# Fitting a nanobody around an exposed phenylalanine on ThsB

The target is a TIR-like domain of ThsB from Methanobacteriaceae, part of Thoeris, a prokaryotic defence system against phages. The binder is a nanobody. Both the structures and the verdicts below, whether gain, loss or tie, are computed estimates; nothing here was measured.

Target sequence: MLDLFPEENKTWKLFVSYPVDSQDYNTFMERLSTATEAFKWVDITDTGDNFSEKIADCDALIVLSGLWDSNKDKISEHINYAQTFDKAIIIIRPYGAEEIPLDLQEVATKVVGWNTACIVDAILIAINGEDYEFLM

Starting binder sequence: QVQLQESGGGLVQAGGSLRLSCVASGRISSSSAMVWFRQAPGKERKFVAAIRQKNIAYAESVKGRFTISRDNAKNTVHLQMNSLKPEDTAVYYCHSERRPGNRKYWGKGTQVTVSS

Predicted structure:
Amino acid sequence: MLDLFPEENKTWKLFVSYPVDSQDYNTFMERLSTATEAFKWVDITDTGDNFSEKIADCDALIVLSGLWDSNKDKISEHINYAQTFDKAIIIIRPYGAEEIPLDLQEVATKVVGWNTACIVDAILIAINGEDYEFLM
Amino acid sequence: QVQLQESGGGLVQAGGSLRLSCVASGRISSSSAMVWFRQAPGKERKFVAAIRQKNIAYAESVKGRFTISRDNAKNTVHLQMNSLKPEDTAVYYCHSERRPGNRKYWGKGTQVTVSS
């Protein structure tokens, strides 16, 4: 059997929960831009009225946990839709912080810090499962 | 293998109701998302309603008018559509997706036509 997993050439659709003019959002996008050779992605984030459509279409929801304390209601709404659609939920740990909100810990598929390679790995494993790296 | 078959579409006057059903031919995990989409001619497919475990979500355009439900014993998902409007006219597709693996299954669709 020579089934290859199709994800090696796929462009992954990412939705970042509530990225209102945040430095964390800009930093996240900047980090991912350095990973494009091995990891193809597109940001489909939209905080307007059609956010549920975008979450339904995404491959993963990204939550920048540094934004949680000020945006709990909106981020929780996005998380509820992601859970309903069975989307991977990746929580990015606040830079320099060890504390992770318990509410986010309970919903995370993966929790990861600000290292670009670790972020990419967390996204791919969360979407494809723990066996992703071992099916080659 | 999961194969999805929709039924219950048809022609109905505005203000009327229809009940769509989607039967899966394979076993569907209780953790699988079951989703209704619709597509009007020449337009992109749009989300309508989703159900997974205890969670339910609706598109804003159908909230209060449509109700999604699931019968795991019969491997079936339903969409009760009330107060239908001409803009609800579309082919309605049943969709199942499960993480991990990101495998996607689509039904062949059922036509709903709402006349004014």
């Amino acid at each position: 059997m020579l089934d290859l997993f199709p994800e090696e050439n796929k462009t992954w659709k990412l939705f970042v929960s509530y990225p209102v003019d945040s430095q964390d959002y800009n930093t996240f996008m900047e980090r991912l831009s350095t990973a494009t050779e091995a990891f193809k992605w597109v940001d489909i984030t939209d905080t307007g009225d059609n956010f549920s459509e975008k979450i339904a279409d995404c491959d993963a929801l990204i939550v920048l946990s540094g934004l949680w304390d000020s945006n709990k209601d909106k981020i929780s709404e996005h998380i509820n839709y992601a859970q309903t659609f069975d989307k991977a939920i990746i929580i990015i740990r606040p830079y320099g912080a060890e504390e992770i909100p318990l509410d986010l810990q309970e919903v995370a598929t993966k929790v990861v810090g600000w290292n670009t390679a670790c972020i990419v790995d967390a996204i791919l494993i969360a979407i494809n499962g723990e066996d992703y790296e071992f099916l080659m | 293998q999961v194969q999805l078959q929709e039924s219950g579409g048809g022609l109905v006057q505005a203000g009327g109701s229809l009940r769509l059903s989607c039967v899966a031919s394979g076993r569907i995990s209780s953790s699988s998302a079951m989703v209704w989409f619709r597509q009007a001619p020449g337009k992109e497919r749009k989300f309508v309603a989703a159900i997974r475990q205890k969670n339910i979500a609706y598109a804003e355009s159908v909230k209060g008018r449509f109700t999604i439900s699931r019968d795991n014993a019969k491997n079936t998902v339903h969409l009760q559509m009330n107060s239908l409007k001409p803009e609800d006219t579309a082919v309605y597709y049943c969709h199942s997706e499960r993480r991990p693996g990101n495998r996607k299954y689509w039904g062949k669709g059922t036509q709903v036509t709402v006349s004014s």

Residues are numbered sequentially along each chain, not by an antibody scheme.

The site poses a mixed chemical problem. At its centre is the target's Phe85, a greasy ring that wants nonpolar company. Right beside it sit Asp86 and Lys87, which carry opposite charges, and around them lie the polar Asn80, Gln83 and Thr84 and a stretch from Ala126 to Gly129. In the starting model, the binder's Ala33, Val35, Phe47 and Ala50 surrounded Phe85. Arg52 and Arg99 both formed salt bridges with Asp86, while Glu97 paired with Lys87. A binder here must bury grease and satisfy charge within a few residues of each other.

**1.** The first edit was P100L, in CDR3. In the starting design, which served as the first template, Pro100 packed against the target's Asn128 and Gly129. P100L in the binder was expected to raise affinity for the target, and by a large margin, so it became the new template. Leu100 made only light contact with Asp86, Ile127, Asn128 and Gly129, while the binder's Asn55 gained a hydrogen bond to Asn80. A greasier side chain near Ile127 may have helped, but these contacts do not explain so large a gain.

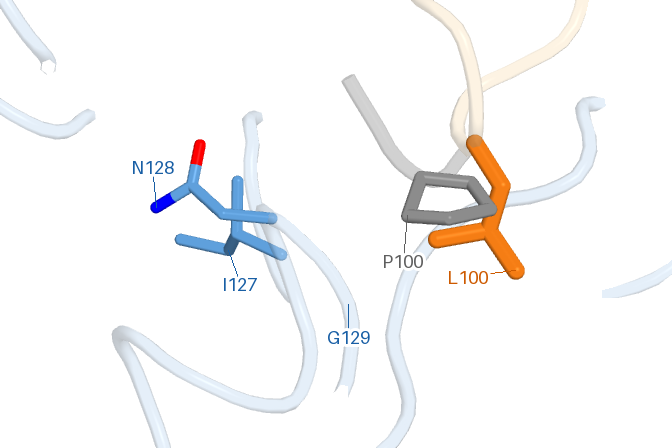
Close-up of P100L, with the old side chain in gray, the new one in orange and the target's Ile127, Asn128 and Gly129 in blue. Here and below, any dashes link polar atoms that lie close in one sampled model; the text counts only contacts that most of the models share.

**2.** Next came A57V, in CDR2. Ala57 rested against the target's Tyr81 and Thr84. When A57V was introduced into the template, predicted binding improved, and the edit was kept. Val57 held both of those contacts and reached Asn80 as well, although Asn55 lost its hydrogen bond to that same residue. The likely reason is size: valine offers more nonpolar surface than alanine.

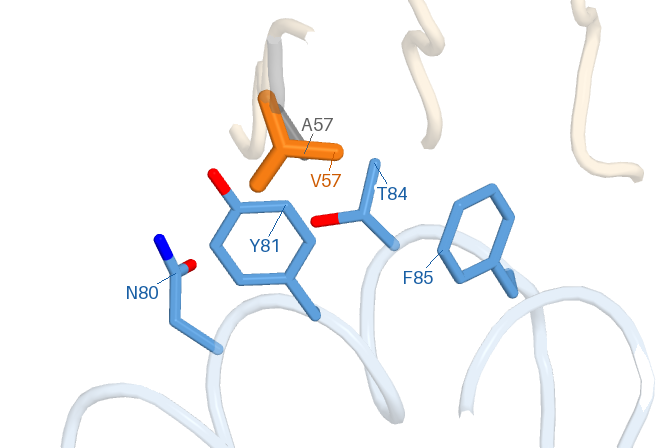
Close-up of A57V beside the target's Asn80, Tyr81, Thr84 and Phe85.

**3.** Two edits were then made together, Y58F/E97F. Tyr58, in CDR2, gave a hydrogen bond from its backbone to the target's Tyr81, and Glu97, in CDR3, held a salt bridge with Lys87. Against this target, the Y58F/E97F mutant was predicted to be a better binder than the template, and both edits were carried forward. Phe58 kept the backbone bond, which does not depend on the side chain. Phe97 gave up the salt bridge and packed against Asp86 and Lys87 instead. Broad aromatic contact may have repaid the lost charge pair, but the two edits were never separated.

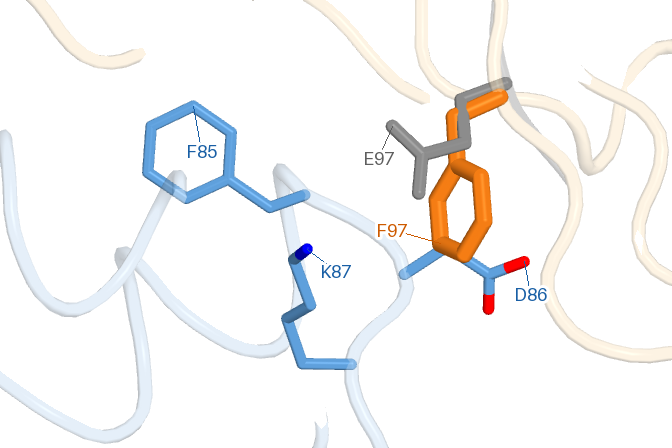
Close-up of E97F beside the target's Phe85, Asp86 and Lys87.

**4.** K104L changed a CDR3 lysine that sat near the target's Lys10, like charge facing like. In the model, the K104L mutant looked like neither a better nor a worse binder than the template, which stayed as it was. Leu104 found no steady contact on the target. Removing the repulsion brought no visible benefit, perhaps because it had cost little to begin with.

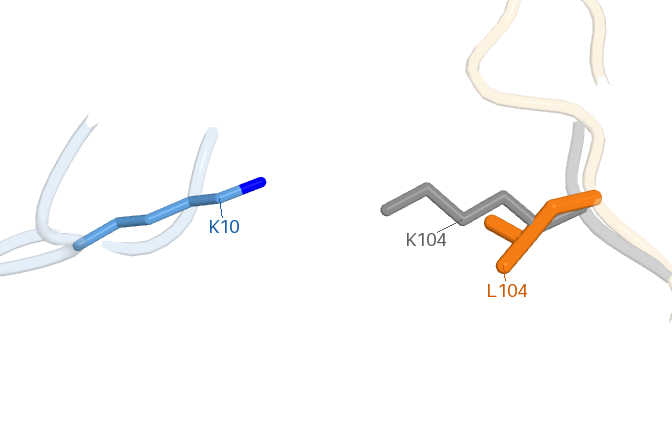
Close-up of K104L beside the target's Lys10.

**5.** I51R/F97N paired a CDR2 edit with a CDR3 edit. Ile51 only brushed the target's Thr84, while Phe97 lay against Asp86 and Lys87. Set against the template, the I51R/F97N mutant was predicted to bind less well, and it was dropped. Arg51 still only grazed Thr84. Asn97 replaced the aromatic packing with a side-chain hydrogen bond to the backbone of Phe85. Elsewhere, Arg99 lost its salt bridge with Asp86, a plausible source of the loss, though the pair leaves the blame unassigned.

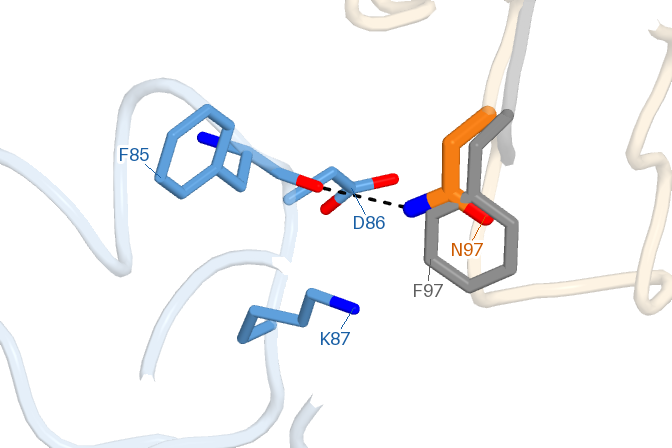
Close-up of F97N beside the target's Phe85, Asp86 and Lys87.

**6.** R99Q tested the CDR3 arginine on its own. Arg99 was bound to Asp86 by a salt bridge and by hydrogen bonds from both backbone and side chain. Its side chain also bonded to the backbone of Ala126 and packed along Asp86, Lys87, Ala88 and Ile127. For R99Q, the model expected binding to fall, and the template was retained. Gln99 kept several of the hydrogen bonds but had no charge to offer Asp86. Neighbouring Arg98 formed a salt bridge there instead, evidently without making up the difference. The lost charge and the reduced packing are the likely causes.

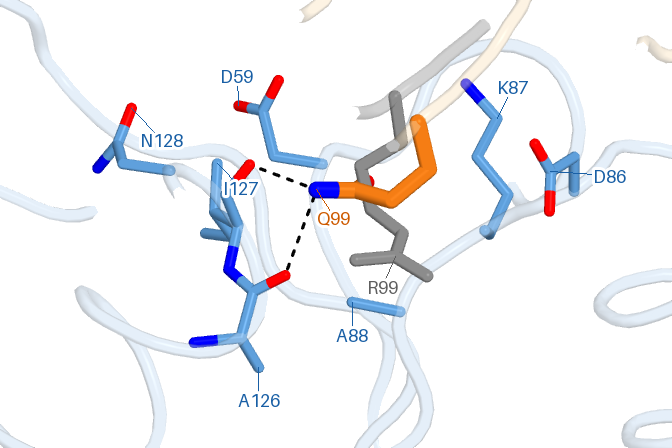
Close-up of R99Q beside the target's Asp86, Lys87, Ala88, Ala126, Ile127 and Asn128.

**7.** N55T/R103K joined a CDR2 edit to a CDR3 edit. Asn55 packed against the target's Thr84, and Arg103 had a slight contact with Leu2. N55T/R103K in the binder was expected to lower affinity for the target severely, so neither edit was kept. Thr55 actually gained a hydrogen bond to Thr84, while Lys103 had no lasting contact. The more telling change was at Arg99, whose salt bridge and packing with Asp86 disappeared. That may account for much of the drop, but the contacts do not show which edit caused it.

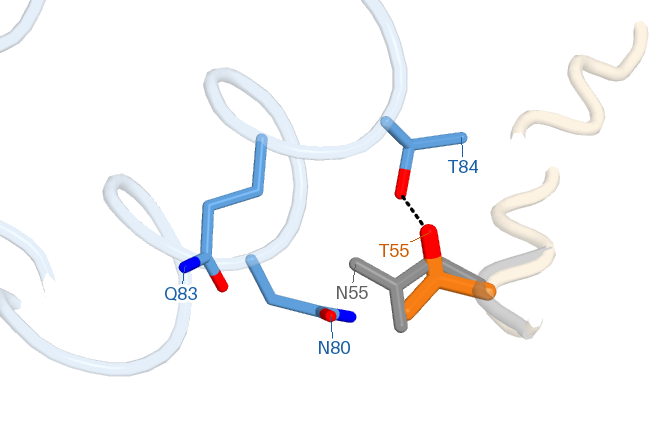
Close-up of N55T beside the target's Asn80, Gln83 and Thr84.

**8.** V35L enlarged a CDR1 residue that packed against the target's Phe85. When V35L was introduced into the template, predicted binding was left essentially unchanged, and the template stood. Leu35 still packed against Phe85, and Val57 now touched that ring too. Both side chains are nonpolar, so either probably suits the greasy centre of the site.

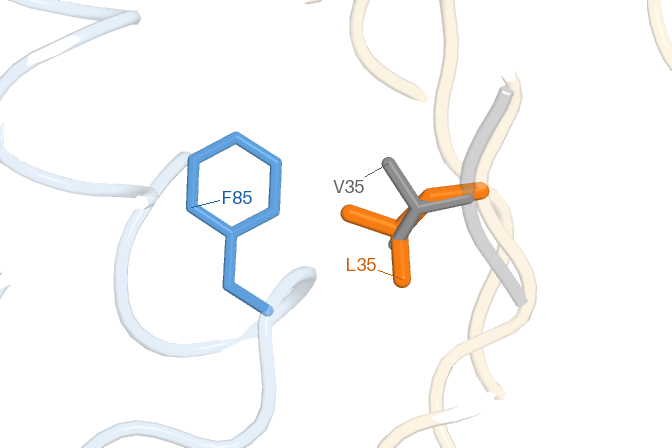
Close-up of V35L beside the target's Phe85.

**9.** N55L returned to Asn55, this time alone, where the template's side chain lay against Thr84. Against this target, the N55L mutant was predicted to be a far worse binder than the template, and it was set aside. Leu55 packed against both Gln83 and Thr84, so local contact grew. Around it, however, Lys46 lost its packing on Glu53, Phe47 lost Ser52, and Arg99 lost its side-chain hydrogen bond to the backbone of Asp86. A greasy side chain among polar neighbours may have disturbed the surrounding fit.

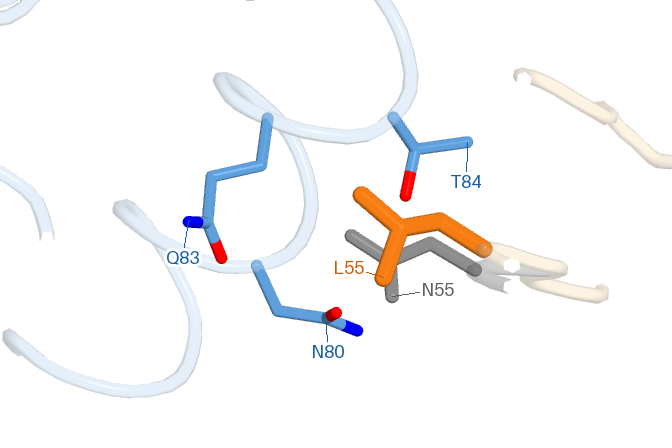
Close-up of N55L beside the target's Asn80, Gln83 and Thr84.

**10.** F97S/R99Y altered two CDR3 residues at once. Phe97 covered Asp86 and Lys87, and Arg99 held its salt bridge and hydrogen bonds around Asp86 and Ala126. In the prediction, the F97S/R99Y mutant looked like a much worse binder than the template, which was kept. The model could not place this mutant reliably on the target, so it has no new contacts to read. Losing the positive charge opposite Asp86 is a reasonable suspect, but the edits cannot be told apart.

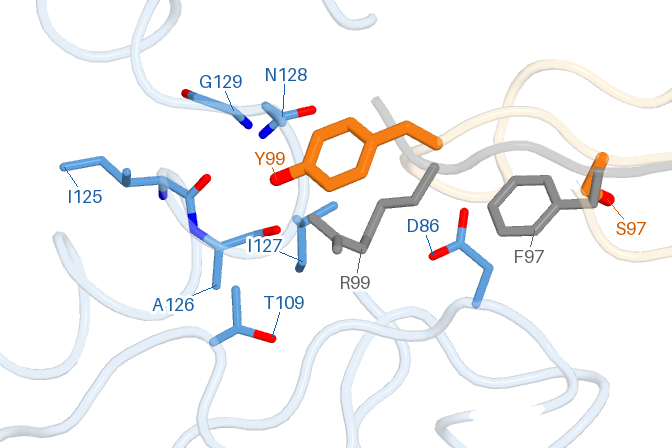
F97S and R99Y laid onto the template's pose, near the target's Asp86, Thr109 and Ala126 to Gly129.

**11.** R52T turned to the CDR2 arginine. Arg52 formed a salt bridge with the target's Asp86, its side chain hydrogen-bonded to the backbone of Gln83, and it packed against Thr84 and Asp86. Set against the template, the R52T mutant was predicted to be far inferior in binding, and the arginine stayed. No trustworthy placement emerged, so the contacts of Thr52 are unknown. Threonine is polar but short and uncharged, and so cannot replace the salt bridge.

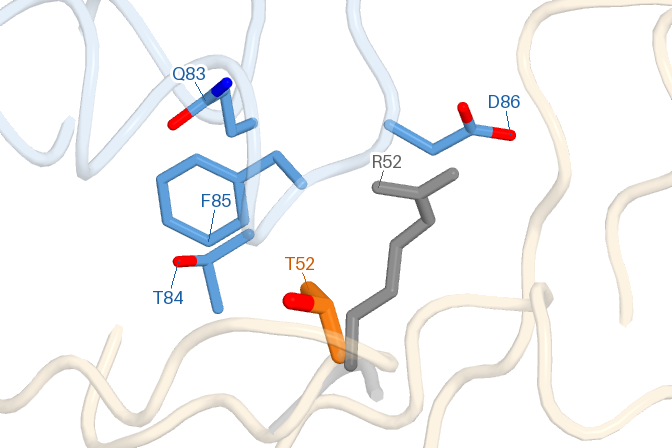
R52T laid onto the template's pose, near the target's Gln83, Thr84, Phe85 and Asp86.

**12.** R52I put a nonpolar side chain at the same position, in place of the same salt bridge, hydrogen bond and packing. For R52I, the model expected binding to fall steeply, and the edit was rejected. Again the predicted complex was too uncertain to interpret. Isoleucine has neither charge nor hydrogen-bonding groups in its side chain, which would leave Asp86 without this partner.

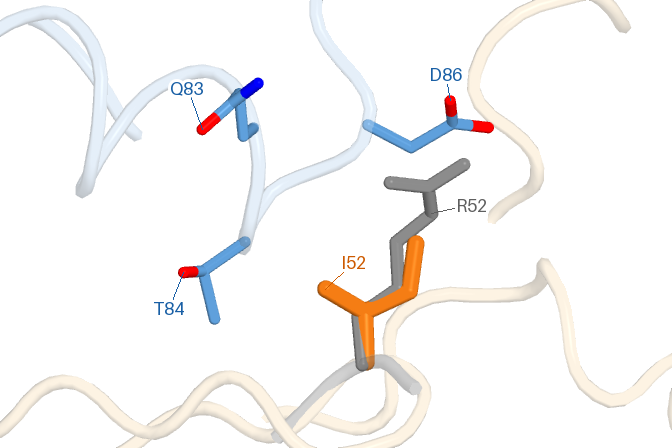
R52I laid onto the template's pose, near the target's Gln83, Thr84 and Asp86.

**13.** I56S replaced a greasy CDR2 residue with a small polar one. Ile56 made only faint contact with the target's Asn80 and Thr84. I56S in the binder was expected to leave affinity for the target intact, and the template did not change. Ser56 kept a faint touch on Thr84 alone. With so little contact at stake, the side chain probably matters little here.

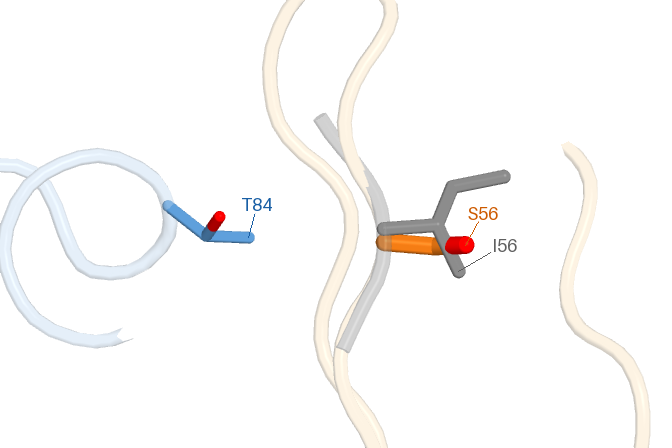
Close-up of I56S beside the target's Thr84.

**14.** R52F/F97Y combined an aromatic replacement for Arg52 with a hydroxyl added to the ring at position 97. Arg52 supplied its salt bridge to Asp86 and its bond to the Gln83 backbone, while Phe97 packed on Asp86 and Lys87. When R52F/F97Y was introduced into the template, predicted binding weakened drastically, and both edits were discarded. Phe52 still packed on Thr84 and Asp86, but the salt bridge and hydrogen bond were gone. Tyr97 kept Asp86 and lost Lys87. Packing at position 52 apparently could not stand in for charge, though F97Y may have contributed.

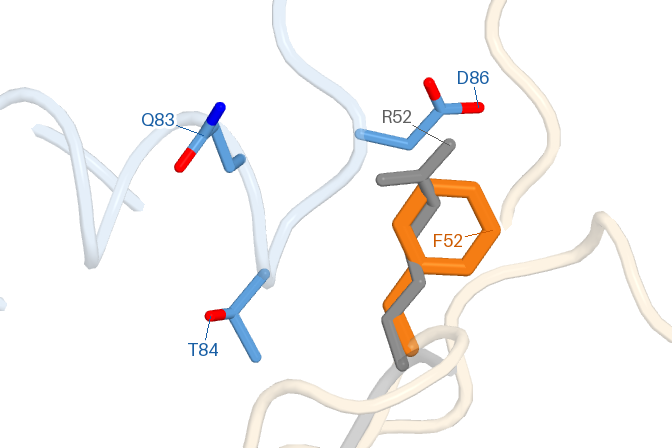
Close-up of R52F beside the target's Gln83, Thr84 and Asp86.

**15.** I51A/R52P changed two adjacent CDR2 residues. Ile51 barely met Thr84, whereas Arg52 held Asp86 and the Gln83 backbone as before. Against this target, the I51A/R52P mutant was predicted to be a far worse binder than the template, and it was not adopted. No dependable pose was available to show what replaced the old contacts. Proline cannot supply arginine's charge, which fits the result, but I51A was never tested alone.

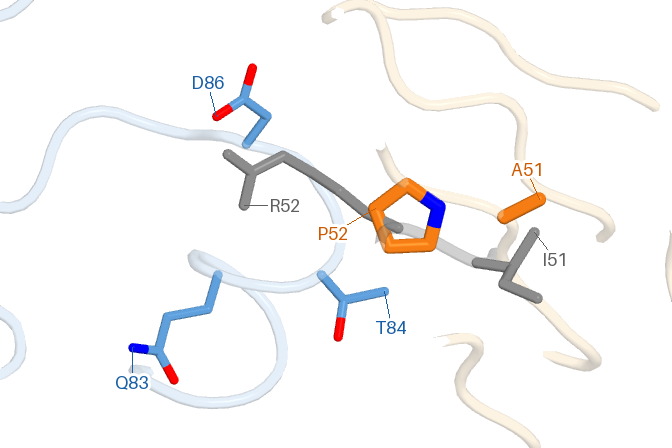
Close-up of R52P and I51A beside the target's Gln83, Thr84 and Asp86.

The best design overall was therefore the template set by the third mutant, carrying P100L, A57V, Y58F and E97F. It was predicted to bind far better than the starting design, with a confidently modelled interface.

Final binder sequence: QVQLQESGGGLVQAGGSLRLSCVASGRISSSSAMVWFRQAPGKERKFVAAIRQKNIVFAESVKGRFTISRDNAKNTVHLQMNSLKPEDTAVYYCHSFRRLGNRKYWGKGTQVTVSS

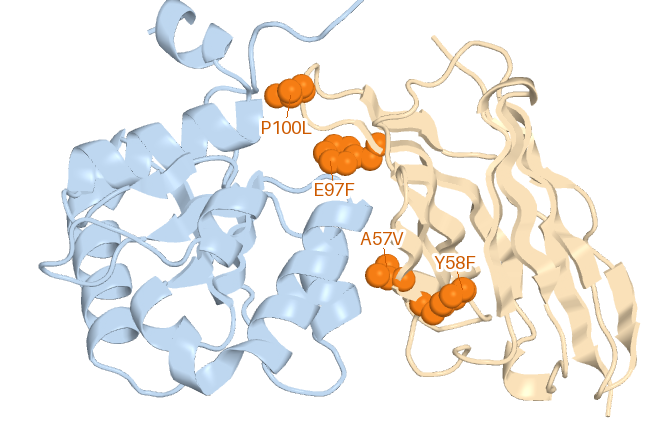
The whole final complex, with the target in pale blue, the binder in pale orange and the side chains that differ from the start as orange spheres.

**What this target wants from a binder**

The predictions favor a greasy pocket for the target's Phe85, flanked by positive charge for Asp86. Ala33, Val35, Phe47 and Ala50 form that pocket, and position 35 tolerated either valine or leucine.

Arg52 is the clearest requirement. Threonine and isoleucine, each tested alone, were both predicted to be severely damaging, and phenylalanine and proline fared just as badly in paired edits. The position appears to need a side chain that can pair with Asp86 and also reach the Gln83 backbone. Arg99 is the second anchor: even glutamine, which kept some of its hydrogen bonds, was predicted to cost affinity.

Position 55 favors the original asparagine. Leucine was predicted to be strongly harmful there, and threonine failed only alongside another edit, so its own effect is unknown. Position 57 favors valine over alanine, and position 100 favors leucine over proline, though the reason for the latter remains unclear. Phenylalanine at 97 looks useful over Asp86 and Lys87, but every test of that position came with a second edit.

Positions 56 and 104 seem free to vary, at least for the changes tried. What to avoid is trading the arginines facing Asp86 for uncharged side chains, or judging an edit by its local contacts alone: Leu55 touched more of the target than asparagine did, and was still predicted to bind far worse.